The starting design is a 126-residue nanobody that sits against a helical face of its target, a putative pterin-4-alpha-carbinolamine dehydratase from Actinomycetes. Every structure and binding effect described here is a computed prediction, and none has been measured.

Target sequence: MAERITPEEFTQSDGVGDWTAEATSAHAVFATGSFAAGVELVNEIGILADDANHHPDVLLTYPTVTVTLSTHEVDGLSERDVDMARRISKAAKVLGITAGG

Starting binder sequence: QVQLVESGGGLVQAGGSLRLSCAASGLTLSNYNVAWFRRAPGKEREFVAAIGWENGRTYYADSVKGRFTISRDHAKNTVSLQMNSLRPEDTAVYYCAANSRGLAAFVEENGPSVYWGQGTRVTVSA

A model of the two together, with the target as the first chain:
């Protein structure tokens, strides 16, 4: 079972420095710089989300991909969000994509 | 039976070069994303370089850009890592990995969708 964590607990986790935690969600903005680079990142996020059975909201725009994580069964954040955030940031790094809007 | 076998490791002085090779049996590497990872003593395995199967696009960790080159030889069913301007911090066991799904599959280090080799040791002396 997922257990709710606070935004502070999310932020203090290792490997989530790209992410900003809010009351019930966390998001990151990846500076992809082109629509094609954004599509590439979205495809990789899809692989991670399906493997974990934990799916973020993803907004693809010309210069950025914005990813929002939350755990609906706890109406907030959980360790599943921390784990997915780490994986997405690592995948972005492999692709040479930095966080920042 | 899928097997990836790394070769070409050894002892080299700083500033020197080595060429690593990853040979595959039981799969055709041109249908796979192939990556090199390394594990230094006391550290977790880290990404070094990758080559995508469909477009042949290459990706490099910042620490090796300009020094390392990944390449594929379809005829030999191998992927190579040319390592130039070696530094002592490049000392590690280097692993070849392959998957047919996407580069993100490699970040799941022990995922069932990734084939890993046994590794080849590279030691760079000062």
């Amino acid at each position: 079972m997922a257990e709710r964590i606070t935004p502070e607990e999310f932020t203090q986790s290792d490997g989530v420095g790209d992410w900003t935690a809010e009351a019930t969600s966390a998001h990151a903005v990846f500076a992809t710089g082109s629509f094609a680079a954004g599509v590439e990142l979205v495809n990789e996020i899809g692989i991670l989300a399906d493997d974990a059975n934990h799916h973020p909201d993803v907004l693809l725009t010309y210069p950025t991909v914005t990813v929002t994580l939350s755990t609906h069964e706890v109406d907030g954040l959980s360790e599943r969000d921390v784990d997915m955030a780490r994986r997405i940031s690592k995948a972005a790094k492999v692709l040479g994509i930095t966080a920042g809007g | 039976q899928v097997q990836l076998v790394e070769s070409g490791g050894g002892l080299v002085q700083a500033g020197g070069s080595l060429r690593l090779s990853c040979a595959a049996s039981g799969l055709t590497l041109s249908n796979y994303n192939v990556a090199w990872f390394r594990r230094a003593p006391g550290k977790e395995r880290e990404f070094v370089a990758a080559i995508g199967w469909e477009n042949g696009r290459t990706y490099y960790a910042d620490s090796v850009k300009g020094r390392f080159t990944i390449s594929r030889d379809h005829a030999k069913n191998t992927v190579s890592l040319q390592m130039n301007s070696l530094r002592p911090e490049d000392t590690a066991v280097y692993y070849c990995a392959a998957n047919s799904r996407g580069l993100a599959a490699f970040v799941e280090e022990n995922g069932p969708s990734v084939y890993w080799g046994q590794g080849t040791r590279v030691t760079v002396s000062a």

Residues are numbered sequentially along each chain, without an antibody numbering scheme. From the binder's CDR2 loop, R57 forms a salt bridge with target E40, while Y59 hydrogen-bonds to E40 and rests on target L95. Framework residue F47 lies against target V94.

In CDR3, R101 pairs with target D51, and the backbones of L103 and A104 hydrogen-bond to target E44. Binder L103 also rests on V94, A104 on E44 and L48, and V107 on K90. Binder E108 lies against target L48 and D51, sharing the latter's negative charge. Each mutant is compared with its parent, the best design up to that point.

The first mutant combines R101D with V107L, and its predicted interaction with the target suffers badly. No reliable bound arrangement emerges, so any explanation rests on the parent. Aspartate would face target D51 with a like charge where arginine offered a salt bridge, and leucine may also fit poorly against target K90.

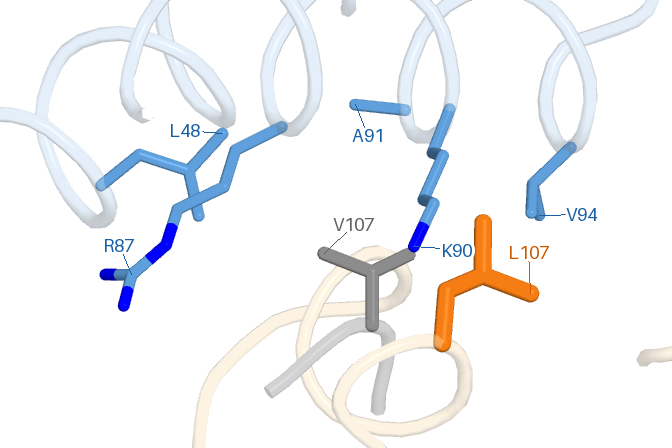
Binder V107L is shown near target L48, R87, K90, A91 and V94, with the old side chain gray, the new one orange and target residues blue. Only one of the repeated predictions is pictured each time, with dashes for its possible hydrogen bonds; some don't hold up in repeat predictions, and the text doesn't count them.

With G102Y and E108D, the binder is predicted to engage the target less strongly than the parent does. Binder G102 only grazes target E44 and I47, and a tyrosine ring may not fit there. Shortening E108 could also alter its packing against target L48 and D51, but the mutant's placement is too uncertain to tell.

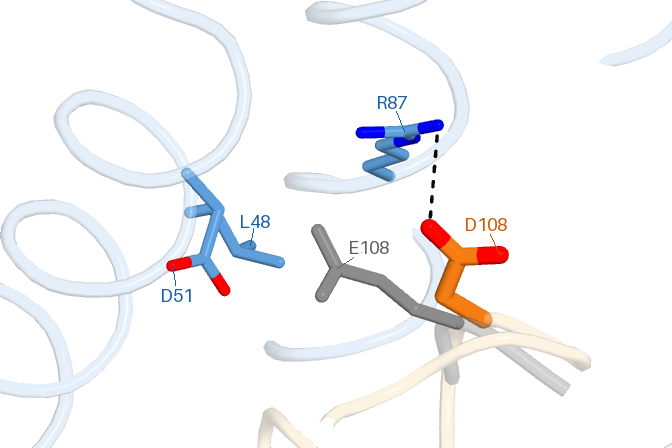
Binder E108D is shown with target L48, D51 and R87.

The modelled affinity of the Y59K and A104W mutant falls far below the parent's. Tyrosine's hydrogen bond to target E40 is given up, and a bulky indole replaces a methyl group nestled against target E44 and L48. Crowding is plausible, though there is no dependable complex to confirm it.

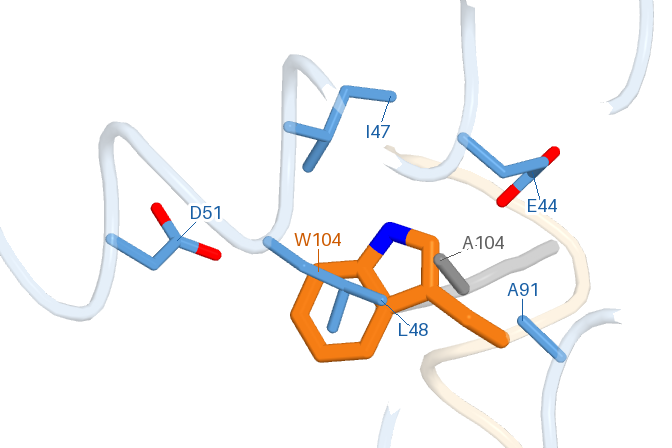
Binder A104W appears among target E44, I47, L48, D51 and A91.

For G102N with V107Y, the predicted strength of binding shrinks sharply. Both substitutions add bulk, one beside target E44 and I47 and the other against K90. The mutant cannot be placed with confidence, perhaps because this part of CDR3 has little room to spare.

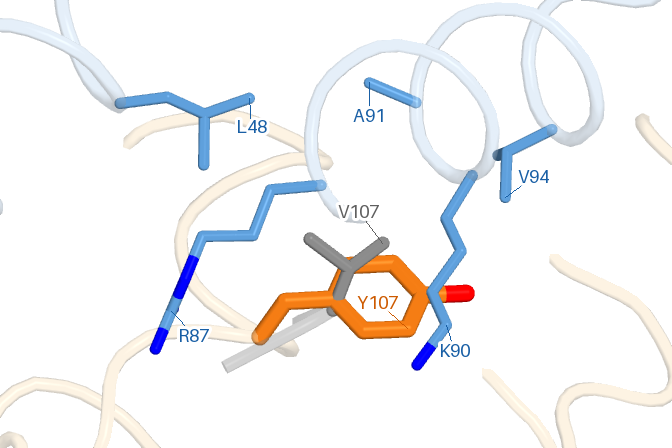
Binder V107Y is drawn with target L48, R87, K90, A91 and V94.

A105V is tried alone, and the computed verdict is strongly beneficial. Alanine has no consistent contact with the target, whereas valine brushes target I47; meanwhile, binder L103 loses its packing against target V94. These contacts hardly explain so large a gain, although the branched side chain might help shape the loop. A105V is carried forward.

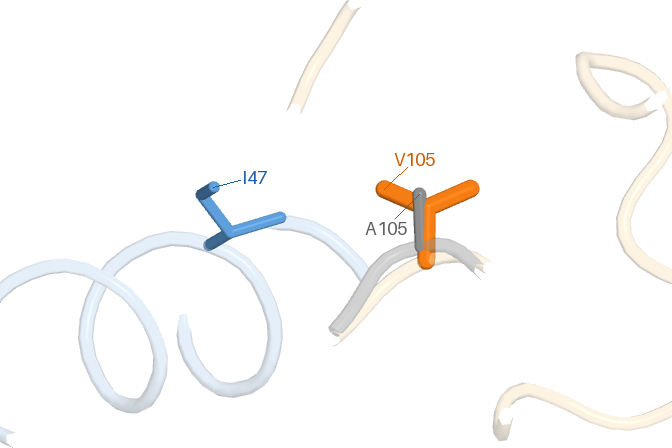
Binder A105V is shown beside target I47.

Pairing R57K with G102L brings a large predicted loss in complex formation. Lysine retains the charge that arginine presents to target E40, while leucine adds bulk near target E44 and I47 and removes glycine's backbone freedom. G102L looks the more disruptive, but no trustworthy bound structure is available to check this.

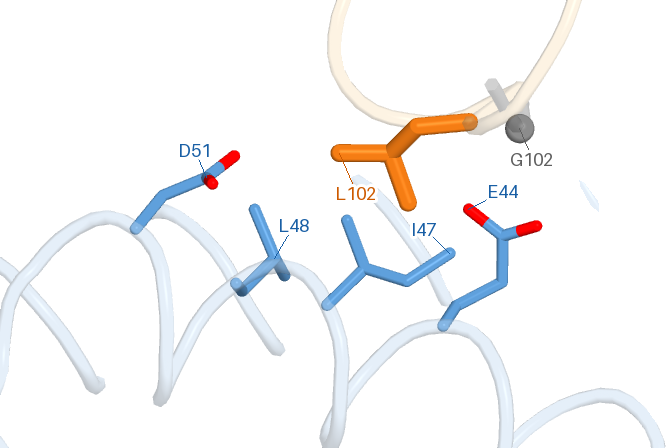
Binder G102L appears with target E44, I47, L48 and D51.

When G52R and E108D come together, the predicted interaction benefits. Glycine at position 52 has no stable contact, but arginine lies against target E40 and forms salt bridges with both E40 and E44. The shorter D108 keeps its contact with target L48 and stays near the negative D51, but now packs against and pairs with target R87. Elsewhere, binder L103 regains target V94, and binder E109 pairs with target K90. Better charge matching at either site could explain the gain, and both substitutions enter the parent.

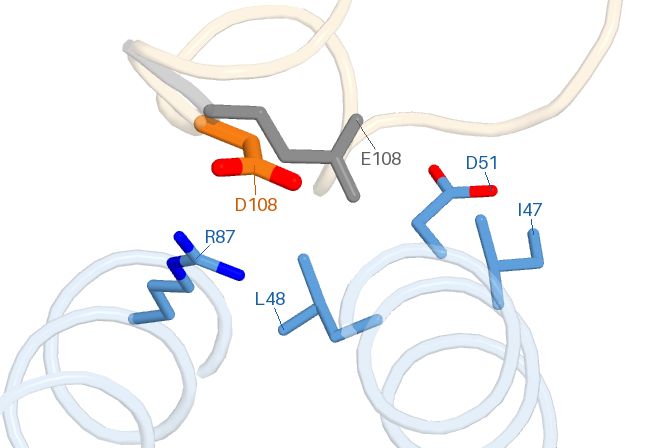
Binder E108D is drawn among target I47, L48, D51 and R87.

The R57S and Y59F mutant is expected to hold the target less strongly than its parent. Serine loses the salt bridge to target E40, and phenylalanine loses the hydrogen bond to it while still resting on E40 and L95. Binder D108 also leaves target L48, and binder E109 no longer pairs with target K90. Weaker polar engagement of E40 is a likely contributor.

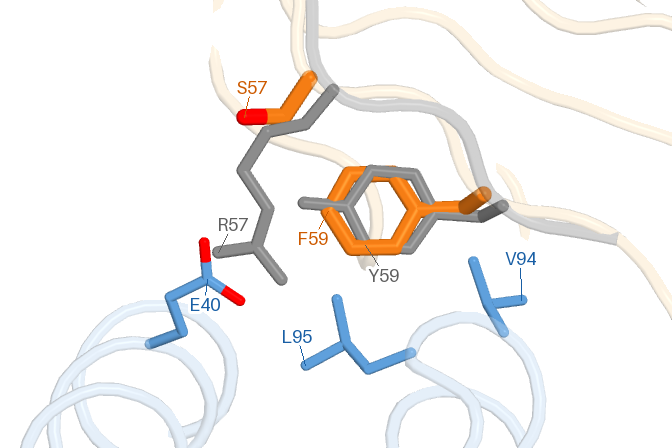
Binder Y59F and R57S are shown with target E40, V94 and L95.

The predicted affinity conferred by L103N and N110A trails the parent's by a wide margin. N103 merely skims target N43 and E44, lacking leucine's contact with V94 and its backbone hydrogen bond to E44, while A110 loses a faint contact with target R87. The binder shifts: its F106 settles onto target A91 and V94, but R52 loses its bridge to E44, A104 its packing against L48, and V107 its packing against K90. Leucine may help seat the loop, though its effect is not isolated here.

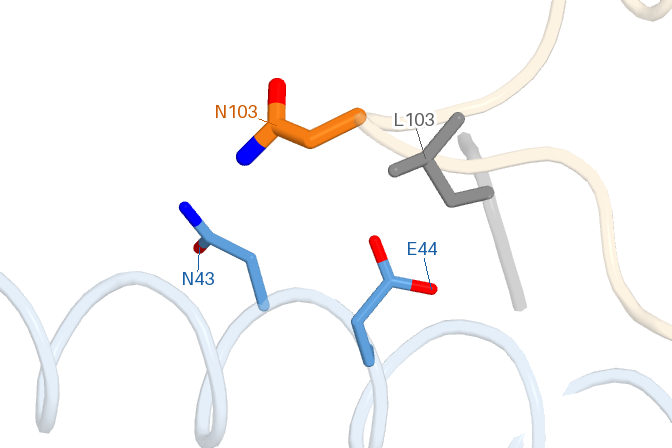
Binder L103N is shown near target N43 and E44, with the old binder overlaid on the new pose.

With Y59R and R101Y, computed binding strength drops steeply. Tyrosine at position 101 cannot supply the salt bridge to target D51, and arginine at 59 removes the ring lying on target E40 and L95. Either loss could matter, and the mutant's own contacts remain unresolved.

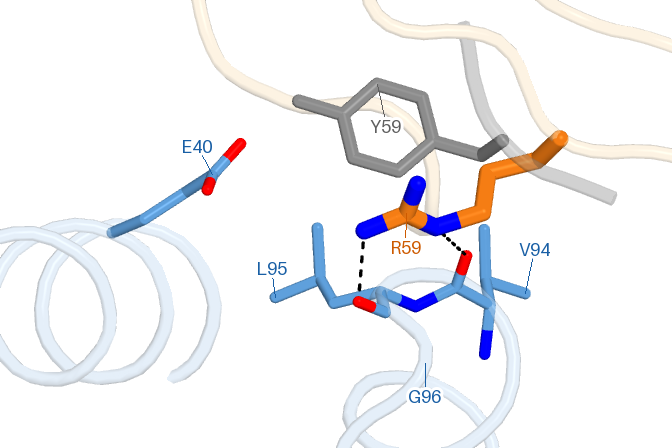
Binder Y59R appears beside target E40, V94, L95 and G96.

For R57K with P112G, the predicted verdict is beneficial. Lysine preserves the salt bridge to target E40, and neither proline nor glycine at position 112 makes lasting contact with the target. The contacts leave the gain unexplained, though glycine might let CDR3 relax. Both substitutions are kept, and the tolerance of K57 adds to the suspicion of G102L in the earlier pair.

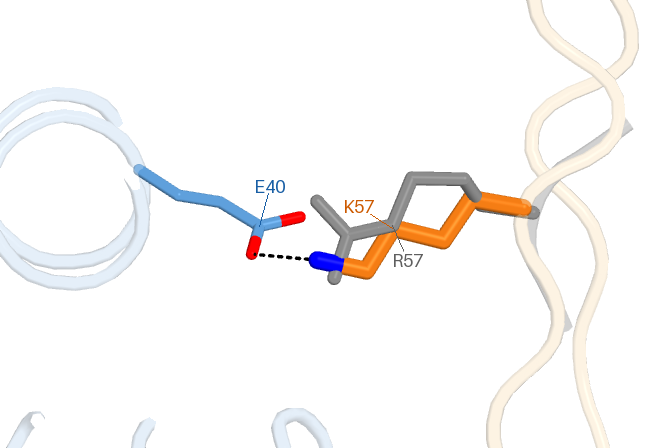
Binder R57K is drawn with target E40.

The consequence of Y59T alone is a large loss in predicted binding. Threonine still touches target L95 and makes a hydrogen bond to the backbone of target V94, but it gives up both the hydrogen bond and the packing with E40. Tyrosine's value probably lies in spanning E40 and L95, which the short threonine does not do.

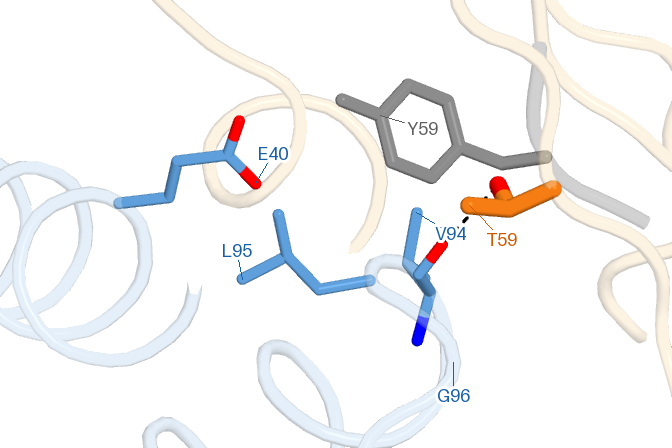
Binder Y59T is shown with target E40, V94, L95 and G96.

The modelled interaction suffers heavily under R52N and R101S. Asparagine loses the salt bridges to target E40 and E44, and serine trades the bridge to target D51 for a glancing contact with I47. This suggests that the acidic face needs long, positive partners, without showing which arginine matters more.

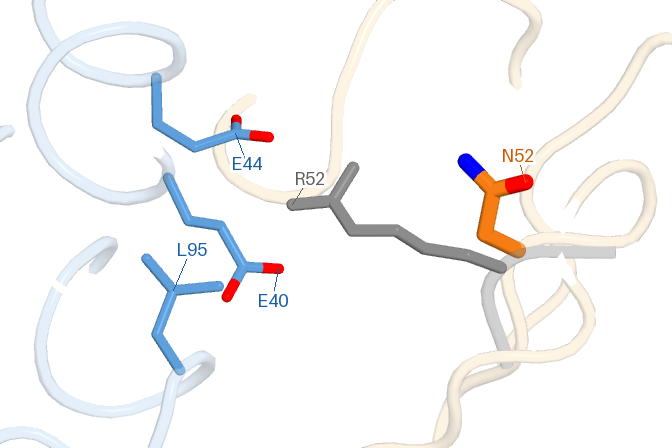
Binder R52N appears with target E40, E44 and L95.

Carrying N31S and V105A, the binder is predicted to engage the target less strongly than the parent. Position 31, in CDR1, has no persistent contact in either form, while the return to alanine at 105 removes the light touch on target I47. Given the result for A105V alone, that reversal is the likelier cause.

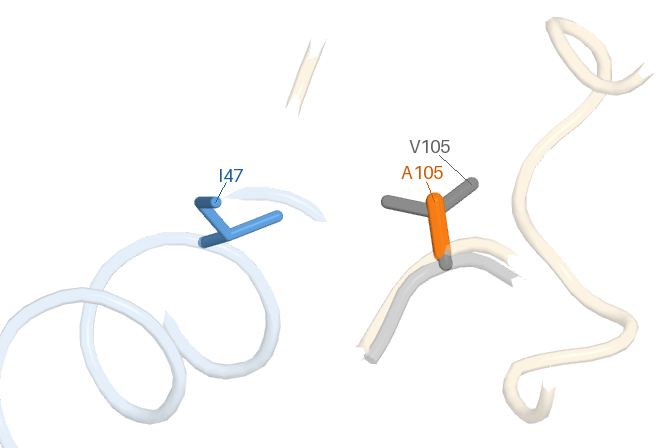
Binder V105A is drawn beside target I47.

The expected affinity with Y59K and N110A trails that of the parent. Lysine forms a salt bridge with target E40 and stays against L95, but lacks the ring's packing against E40. A110 grazes target R87 much as asparagine does, and binder A104 gains contact with target A91. An opposite charge may be an incomplete replacement for tyrosine, although N110A could also contribute.

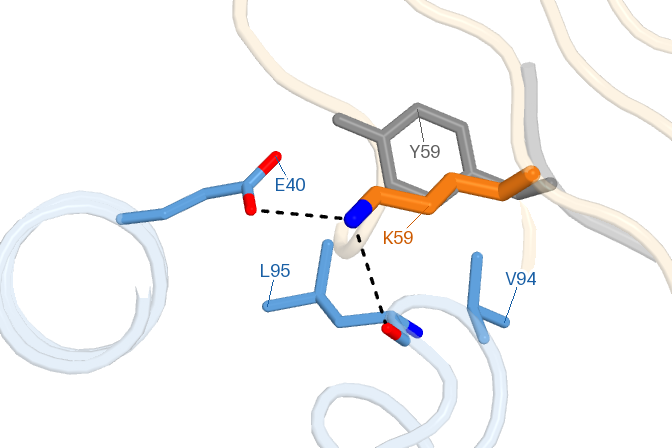
Binder Y59K is shown near target E40, V94 and L95.

For G111N, predicted binding strength stays about the same. Asparagine adds a hydrogen bond to target D51 where glycine has no regular contact, but binder V107 loses its packing against target V94, as does binder D108 against target L48 and R87. The changes may roughly cancel, and the parent keeps G111.

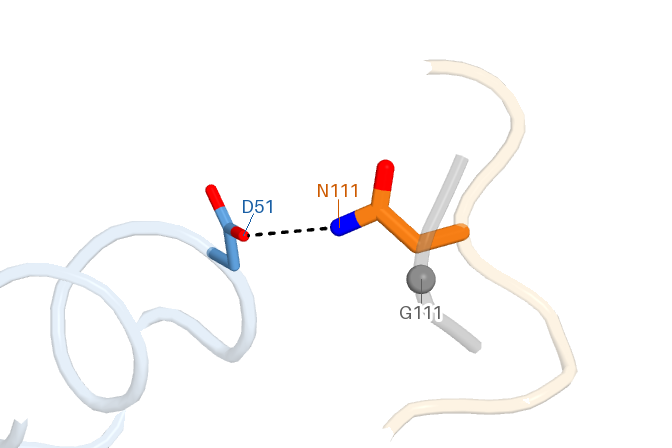
Binder G111N appears beside target D51.

R52Y with N110W draws a strongly detrimental computed verdict. Tyrosine makes none of arginine's contacts with target E40 and E44, while tryptophan turns a faint contact with target R87 into fuller packing. Binder K57 gains packing against target E40 as Y59 loses it. The missing salt bridges are a plausible cause, consistent with the mutant containing R52N.

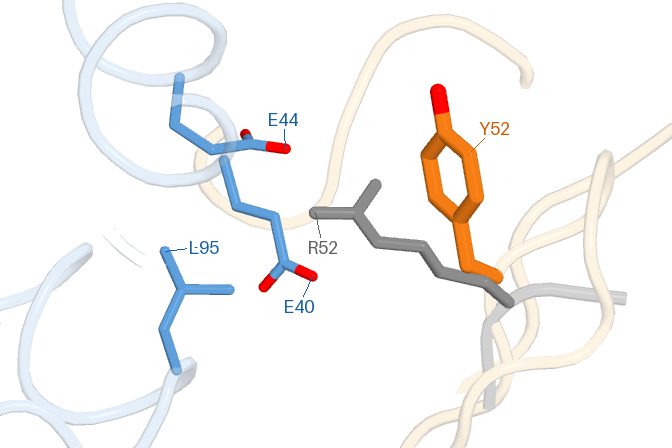
Binder R52Y is drawn with target E40, E44 and L95.

The best design in the series carries G52R, R57K, A105V, E108D and P112G. It is predicted to bind far better than the starting design, and its interface is modelled with confidence.

Final binder sequence: QVQLVESGGGLVQAGGSLRLSCAASGLTLSNYNVAWFRRAPGKEREFVAAIRWENGKTYYADSVKGRFTISRDHAKNTVSLQMNSLRPEDTAVYYCAANSRGLAVFVDENGGSVYWGQGTRVTVSA

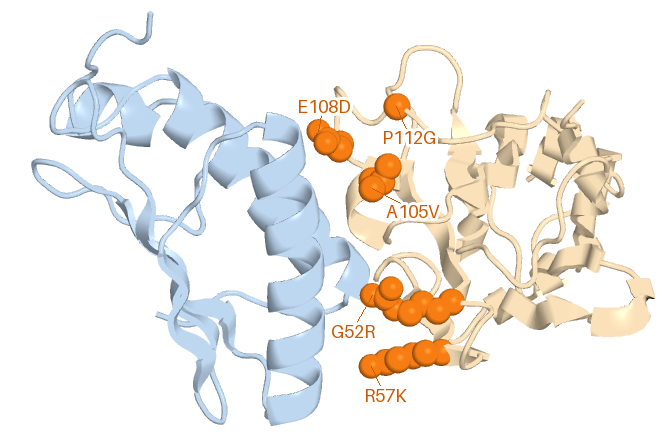
The whole final complex is shown with the target pale blue, the binder pale orange and the side chains that differ from the start as orange spheres.

Against this target, the predictions favor positive side chains facing the acidic helix: binder R52 for target E40 and E44, K57 for E40, and R101 for D51. Toward target R87 the preferred charge reverses, and the best design offers aspartate at 108. These preferences come from paired substitutions, so their individual weights are uncertain. The evidence from single substitutions is clearer, favoring tyrosine at binder position 59, across target E40 and L95, and valine over alanine at 105.

Around these positions, the predictions favor a close hydrophobic fit, with binder F47, L103 and V107 on target V94, a small A104 against target L48, and the backbone at 103 and 104 bonded to target E44. They argue against adding bulk at binder positions 102, 104 and 107, making 103 polar, replacing Y59, or removing the positive charge at 52, 57 or 101. A new hydrogen bond or salt bridge need not improve predicted binding when it comes at the cost of existing packing.